# Mutating a nanobody against a cupin domain protein

The target was a cupin domain-containing protein from Betaproteobacteria, possibly one domain of a larger chain.

Target sequence: MKRWFLALALAMLGFALYAQQPGFTRKMVQDQDVSGSNRHAVQVVAEFVPGGAAGKHTHPGEELGYVLEGTLQLEIAGQPPRTLNAGEAFFVPAGAVHDGRNTGSGPAKVLATYVVEKGKPVASPAN

Starting nanobody (VHH) sequence: QVQLQESGGGLVQAGGSLRLSCAASGGTIRQYVMGWFRQAPGKEREFVAASDEAWGKTYYADSVRGRFTISRDNAKNTVYLEMNSLKPEDTAVYYCAANRVTNRDVRLPRNYDFWGQGTQVTVSS

Co-folded model of the target and the binder:
Amino acid sequence: MKRWFLALALAMLGFALYAQQPGFTRKMVQDQDVSGSNRHAVQVVAEFVPGGAAGKHTHPGEELGYVLEGTLQLEIAGQPPRTLNAGEAFFVPAGAVHDGRNTGSGPAKVLATYVVEKGKPVASPAN
Amino acid sequence: QVQLQESGGGLVQAGGSLRLSCAASGGTIRQYVMGWFRQAPGKEREFVAASDEAWGKTYYADSVRGRFTISRDNAKNTVYLEMNSLKPEDTAVYYCAANRVTNRDVRLPRNYDFWGQGTQVTVSS
Repeated sequence: MKRWFLALALAMLGFALYAQQPGFTRKMVQDQDVSGSNRHAVQVVAEFVPGGAAGKHTHPGEELGYVLEGTLQLEIAGQPPRTLNAGEAFFVPAGAVHDGRNTGSGPAKVLATYVVEKGKPVASPAN
Repeated sequence: QVQLQESGGGLVQAGGSLRLSCAASGGTIRQYVMGWFRQAPGKEREFVAASDEAWGKTYYADSVRGRFTISRDNAKNTVYLEMNSLKPEDTAVYYCAANRVTNRDVRLPRNYDFWGQGTQVTVSS
């Protein structure tokens, strides 16, 4: 068997496995109205497989994050990248384009709270 | 646990329209990916549409794109399926489904934890 046939077959298998399972998920924890405003606090646990990423996105409000497990590289537009480990917190300003990526070798988990305007998507894709 | 109750099914002539409703209780639909599936007699359950509010995305099976619209009313805790330009091949039991985890393949029934009992849609020629 030629080596490039085997490498091509492995690449196709890896692509199929990637297409079946996302490398990033959010599990909804709670969604509560914020008194005195048209906002709600939406809380999730975000889970990243090694190498998984949320993709660049925005929220119509602020994000407060806390790393529960593993390592997260956080990129916020206009700021240097940060590497965050379990026990560390971060803040994303309203409307800022950002991305989180698991740069570690094990799973990463983040408790994220979005304080965002009701009636809009909690997250929107961005470039 | 969220419980789902579909309504709005019935008999309609080809080319007609129906709006299905899925009322939720025991949980808020804002916390879920909401989906519609359908099953014709003797066939497997197939994906129709889904709404992932966290990412602001909607998804449609190719067979219904442009004819069906999924929407939500969070205040009424209800998800809808507007069905236009109905065809006899749209005849099926339609099910509402909910999944708390986002960024999964919304087309796979196994990714949904909660299901309604279904509502019959029959499209006559």

The site comprised target strand residues F24–V29, D31–D33, H40, V42 and V44, with loop residues K118 and P121–P125. Numbering is sequential along each chain and follows no antibody scheme. All structures and outcomes here are unverified predictions from a structural model, not measurements.

The starting nanobody, which had no reliably modelled pose, served as the first lead. Mutated residues always belong to the binder.

## 1. W55->Y/V101->L

Neither W55 in CDR2 nor V101 in CDR3 had assignable contacts. The variant underperformed the current lead in silico. Its pose was also uncertain, leaving no structural explanation.

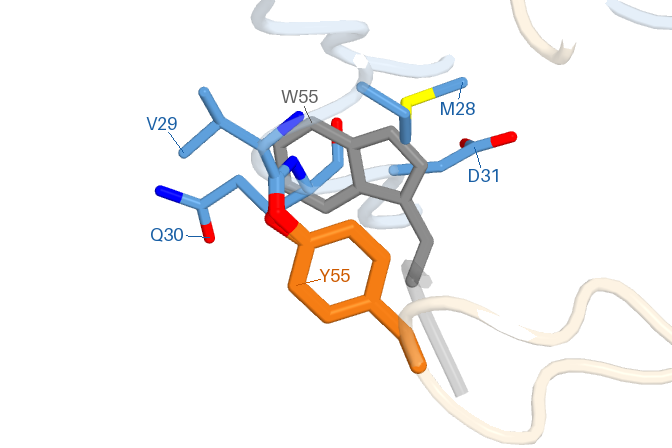
W55->Y near target M28, V29, Q30 and D31, with the old side chain gray, the new one orange and target residues blue. Dashes in these pictures mark polar contacts in a single prediction; some don't hold up in repeat predictions, and the text doesn't count them.

## 2. W55->L/T102->D

An aliphatic residue replaced W55 and an acid replaced CDR3's T102, both without established contacts. The calculation disfavored the pair. Again, no dependable pose emerged to show why.

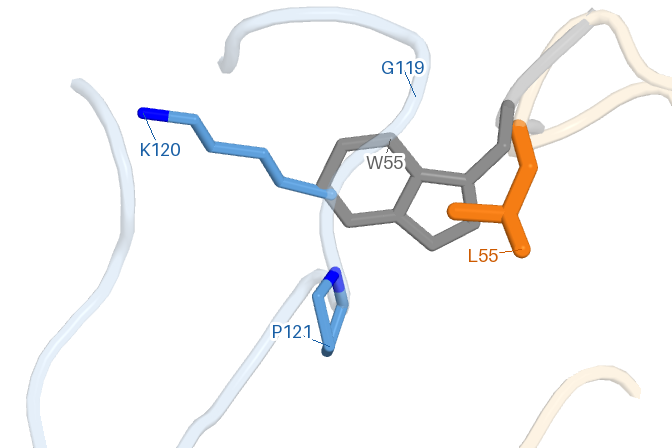
W55->L near target G119, K120 and P121.

## 3. R100->K/T102->S

Two conservative mutations altered CDR3 residues that had no defined partners. The variant was a far better predicted binder and became the current lead.

A credible pose appeared, with backbone-to-backbone hydrogen bonds from K100 to target M28 and from S102 to target R26, as in paired β-strands. The slimmer side chains may have let the backbones approach, though neither mutation was tested alone.

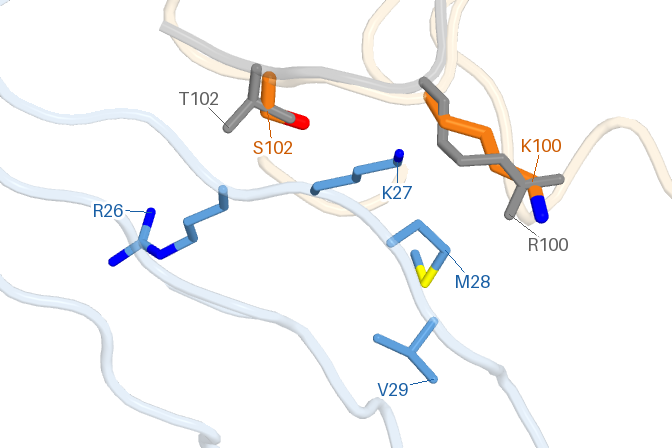
R100->K/T102->S with target R26, K27, M28 and V29.

## 4. V101->T/S102->G

V101 had rested against target T25 and K27, while S102 bonded to the target R26 backbone. These mutations were expected to reduce affinity greatly. The pose became uncertain, perhaps because threonine made the contact more polar or glycine loosened the paired segment.

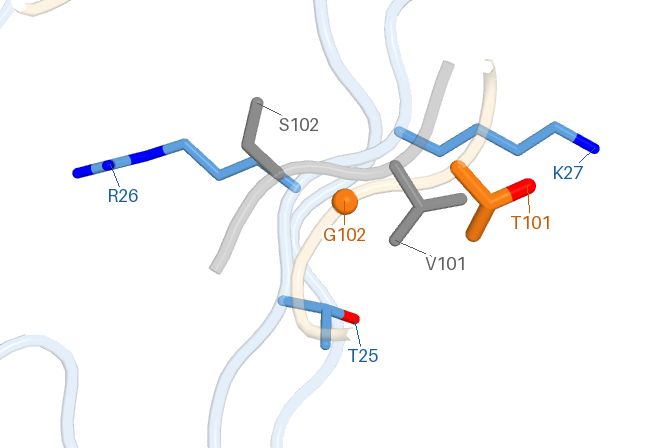
V101->T/S102->G with target T25, R26 and K27.

## 5. S102->A/R104->M

Here S102, the partner of target R26, lost its hydroxyl, and R104, which grazed target P22, lost its charge. The combination was predicted to be strongly deleterious. No reliable pose remained. Alanine can make the same backbone bond as serine, so the earlier contacts did not explain the loss.

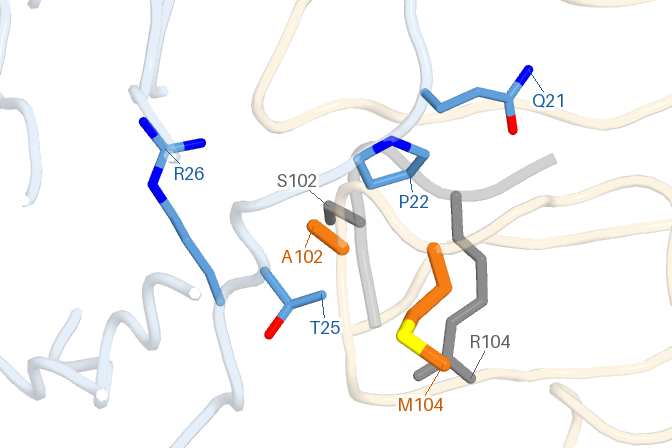
S102->A/R104->M with target Q21, P22, T25 and R26.

## 6. V101->I/N103->G

V101 lay against target T25 and K27, and neighboring CDR3 residue N103 hydrogen-bonded to the target F24 backbone. The variant outperformed the current lead in silico and replaced it.

I101 kept valine's partners, whereas G103 only brushed target P22, F24 and T25. Binder R30 also stopped packing against target D31. Isoleucine's extra carbon or glycine's freedom to turn may have outweighed the lost hydrogen bond.

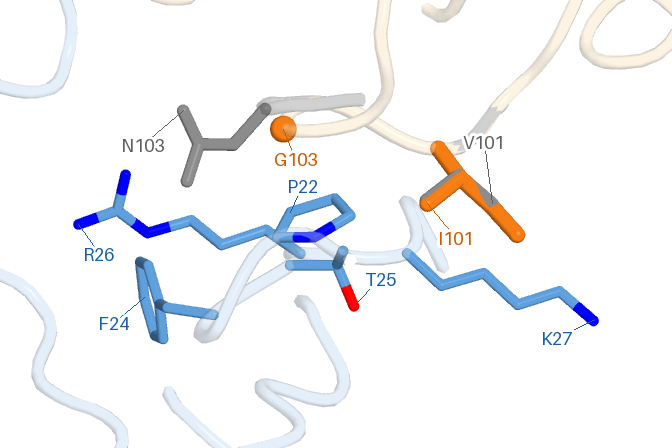
V101->I/N103->G with target P22, F24, T25, R26 and K27.

## 7. E53->W/G56->D

In CDR2, E53 had no persistent contact and G56 just reached target P121. The mutations were predicted to be neutral, so the current lead was kept.

The pose shifted, placing W53 against target R26, M28 and V44, and D56 against target P121. Binder A54 gained a backbone bond to target A123, while binder W55 left target R26, V44 and Y114 for S124 and P125. One tryptophan seemingly displaced the other, with little net gain.

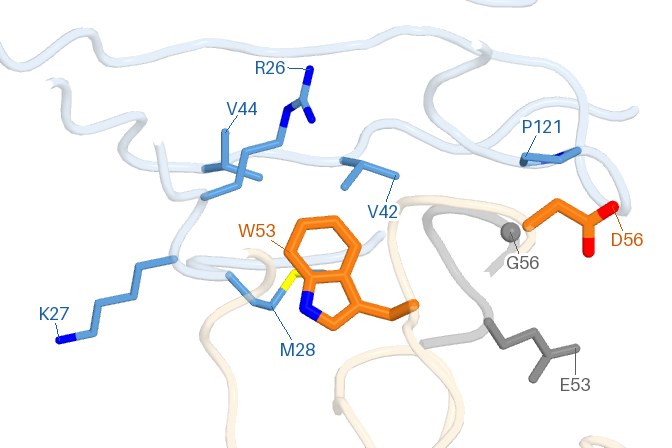
E53->W/G56->D with target R26, K27, M28, V42, V44 and P121.

## 8. I101->F/R104->I

I101 had packed against target T25 and K27, and R104 had skimmed target P22 and T25. The calculation strongly disfavored this variant, which could not be placed with confidence. An aromatic ring may have been too bulky beside the paired backbones, although R104->I could also have contributed.

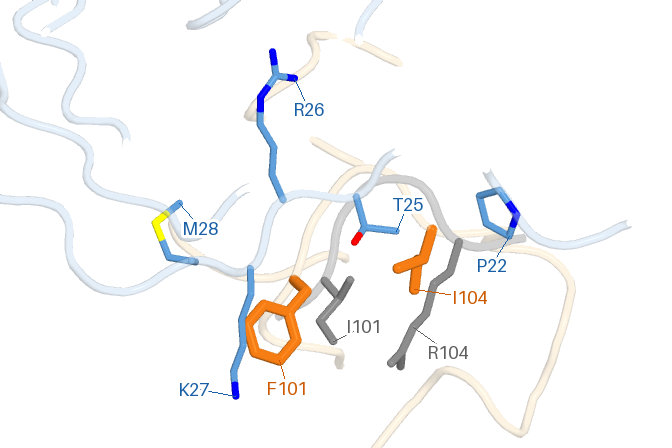
I101->F/R104->I with target P22, T25, R26, K27 and M28.

## 9. I101->E/S102->E

Glutamates replaced I101, which contacted target T25 and K27, and S102, which paired with target R26. The result was a much poorer predicted binder.

Yet the old contacts survived, E101 added a hydrogen bond to target T25, and E102 formed a salt bridge with target R26. The contacts alone did not account for the outcome; possibly, stripping water from adjacent carboxylates cost more than the new bonds repaid.

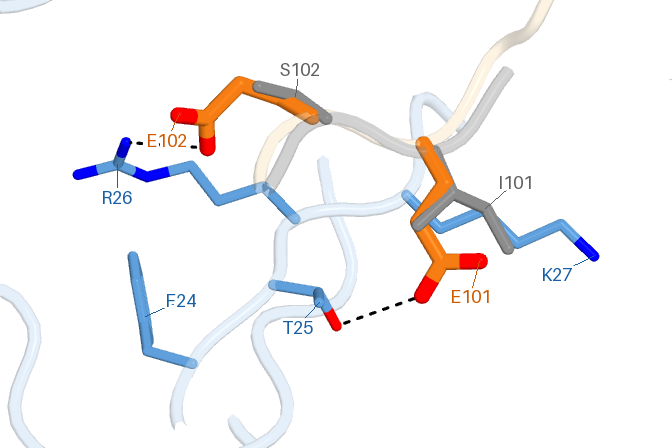
I101->E/S102->E with target F24, T25, R26 and K27.

## 10. I101->P/R104->S

Proline replaced I101 beside target T25 and K27, and serine replaced R104 at the fringe of target P22 and T25. The variant underperformed badly in silico and lacked a dependable pose. Proline restricts the backbone and has no amide hydrogen, so it may have disrupted the strand-like pairing.

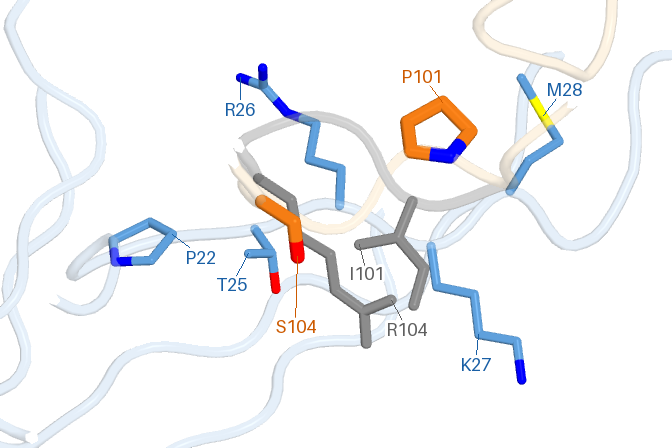
I101->P/R104->S with target P22, T25, R26, K27 and M28.

## 11. R30->K/G56->E

R30 in CDR1 had formed salt bridges with target D31 and D33, while G56 lightly touched target P121. A large loss of affinity was predicted, and the pose was no longer reliable. Lysine kept the charge but perhaps could not span both acids as arginine's broad guanidinium had. The effect of E56 could not be separated.

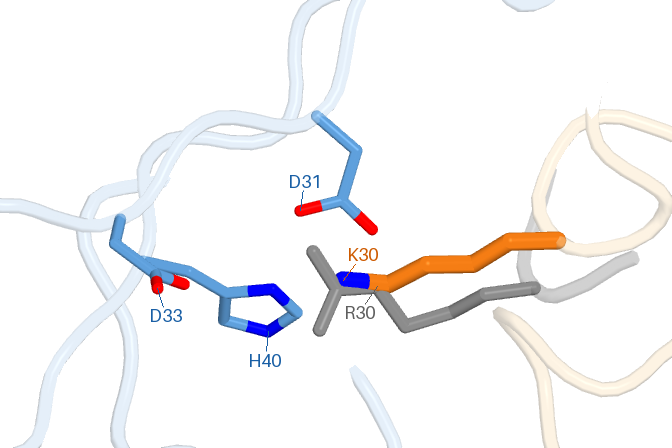
R30->K with target D31, D33 and H40.

## 12. A54->G/G56->D

A54 in CDR2 had bonded backbone to backbone with target V122, and G56 sat at the edge of target P121. This pair was predicted to be deleterious.

D56 packed against target P121, but G54 merely grazed target V122 and A123, and binder W55 lost target V44. Since G56->D had also appeared in a neutral variant, added flexibility at 54 was the likelier cause.

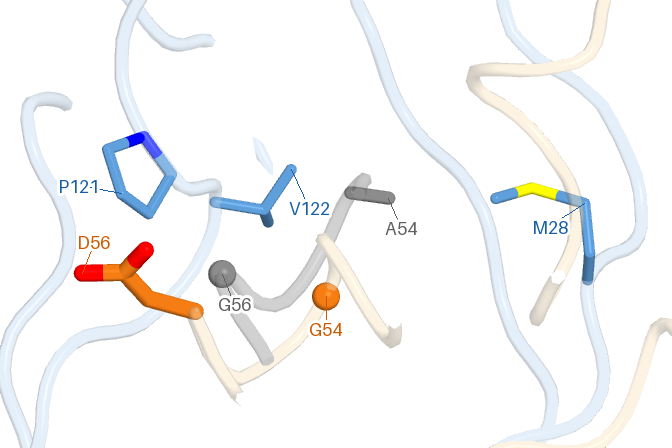
A54->G/G56->D with target M28, P121 and V122.

## 13. G56->F/G103->K

Large side chains replaced two glycines: G56, in faint contact with target P121, and G103, which brushed target P22, F24 and T25. The variant was heavily disfavored by the calculation. Its placement was uncertain, and crowding or backbone strain at either position was plausible.

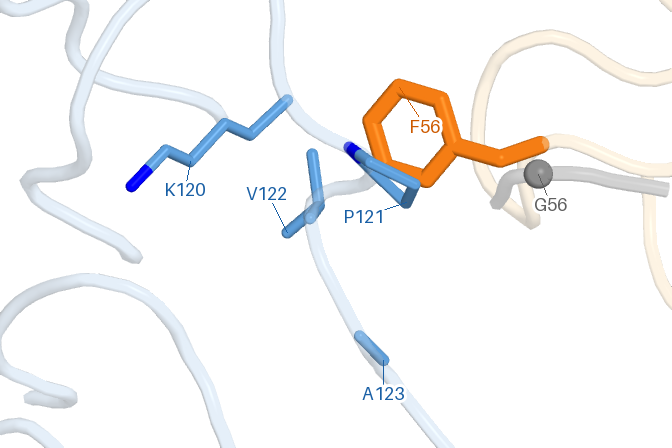
G56->F with target K120, P121, V122 and A123.

## 14. A54->V/R104->S

A54 had paired with the target V122 backbone, whereas R104 had only marginal contact with target P22 and T25. Expected affinity was essentially unchanged, and the current lead stayed.

In a shifted pose, V54 packed against target R26 and M28 and bonded to the backbones of target V122 and A123. S104 grazed target T25. Binder R30 and Q31 gained hydrogen bonds to the backbones of target D31 and V29, respectively, and R30 packed against D31. However, binder Q31 lost target M28, and binder W55 lost target R26 and V44. Gains and losses apparently balanced.

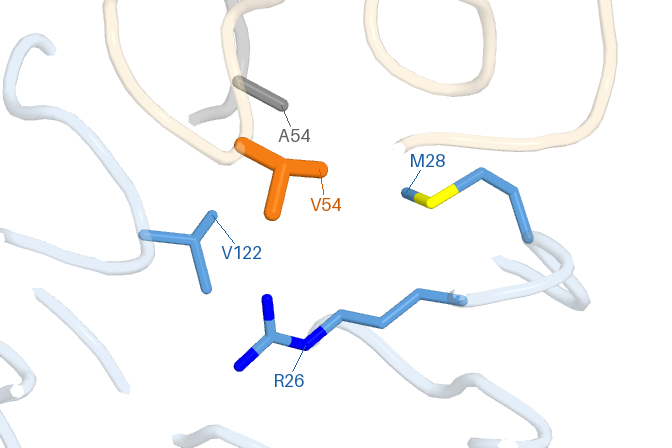
A54->V with target R26, M28 and V122.

## 15. G56->V/G103->P

G56, near target P121, and G103, near target P22, F24 and T25, both received conformationally restricted residues. The mutations were expected to reduce affinity sharply. No trustworthy pose was found, possibly because one or both loops needed backbone angles that these residues resist.

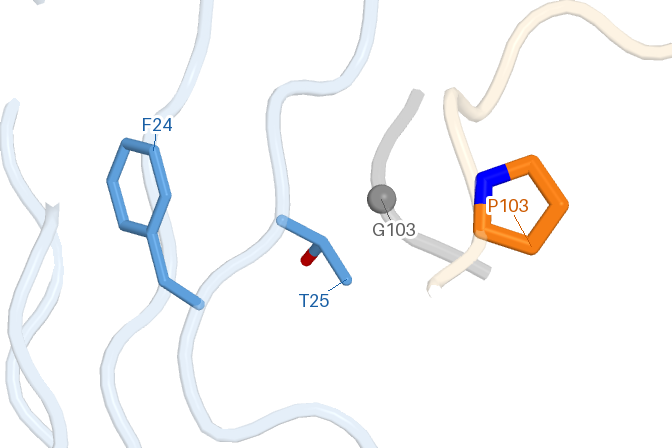
G103->P with target F24 and T25.

## 16. S102->N/R104->G

Asparagine replaced S102, the backbone partner of target R26, and glycine replaced R104, which skimmed target P22 and T25. The variant was a far poorer predicted binder, without a reliable pose. Every replacement of S102 had now accompanied a large loss, suggesting a preference for serine, though each came with a second mutation.

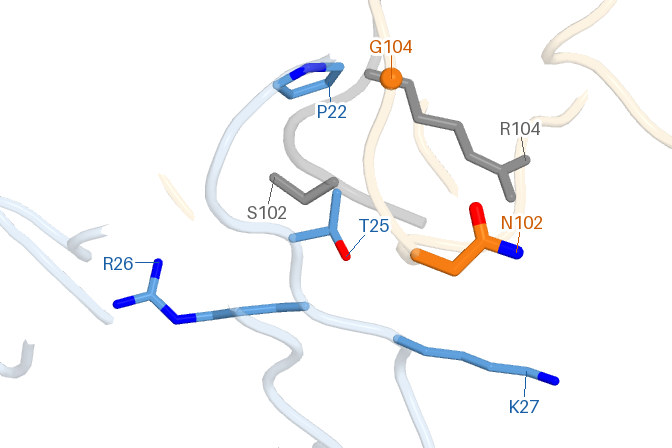
S102->N/R104->G with target P22, T25, R26 and K27.

## 17. E53->W/A54->I/W55->H

Within CDR2, E53 had no steady partner, A54 bonded to the target V122 backbone, and W55 lay against target R26, V44, Y114, V122 and A123. The triple mutation was predicted to be beneficial and became the current lead.

The pose shifted, and W53 covered target R26, M28 and V44. I54 packed against target R26, V122 and A123, making backbone bonds with the latter two. H55 contacted target A123 and hydrogen-bonded to its backbone, while binder R30 regained packing against target D31. Unlike variant 7, this one lacked a competing tryptophan at 55, which may have helped, but no mutation was isolated.

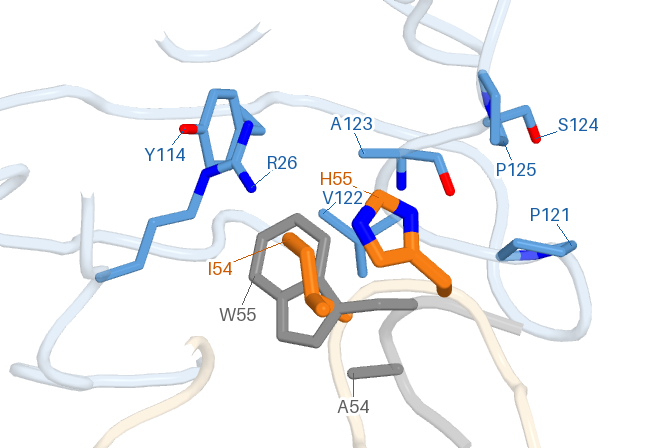
A54->I/W55->H with target R26, Y114 and P121–P125.

## The resulting design and the target's preferences

Variant 17 was the best design overall, a far better predicted binder than the start, with a confidently modelled interface. It carried E53->W/A54->I/W55->H/R100->K/V101->I/T102->S/N103->G.

Final sequence: QVQLQESGGGLVQAGGSLRLSCAASGGTIRQYVMGWFRQAPGKEREFVAASDWIHGKTYYADSVRGRFTISRDNAKNTVYLEMNSLKPEDTAVYYCAANKISGRDVRLPRNYDFWGQGTQVTVSS

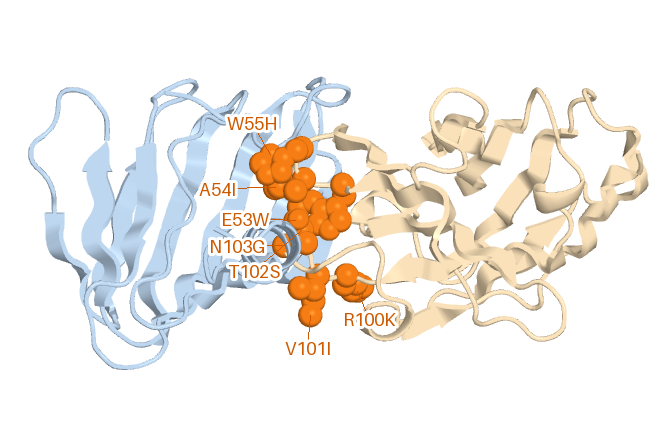
The whole final complex, with the target pale blue, the binder pale orange and side chains that differ from the start as orange spheres.

The predictions favored a CDR3 backbone paired with target R26 and M28, using lysine at binder position 100 and serine at 102. Between them, a branched aliphatic residue suited target T25 and K27, with glycine following at 103. In CDR2, they favored an aromatic residue at 53 over target R26, M28 and V44, a branched hydrophobe at 54 paired with target V122 and A123, and histidine at 55 bonding to target A123. In CDR1, arginine at 30 matched target D31 and D33, while glutamine at 31 rested against target M28 and D31.

Disfavored variants contained aromatic, polar or proline residues at 101, replacements of S102 or G103, lysine at 30, glycine at 54, or glutamate, phenylalanine or valine at 56. Because mutations came in groups, these warnings apply most firmly to the combinations tested. Overall, the predictions favored backbone pairing supported by fitted hydrophobic side chains over extra charged contacts in CDR3.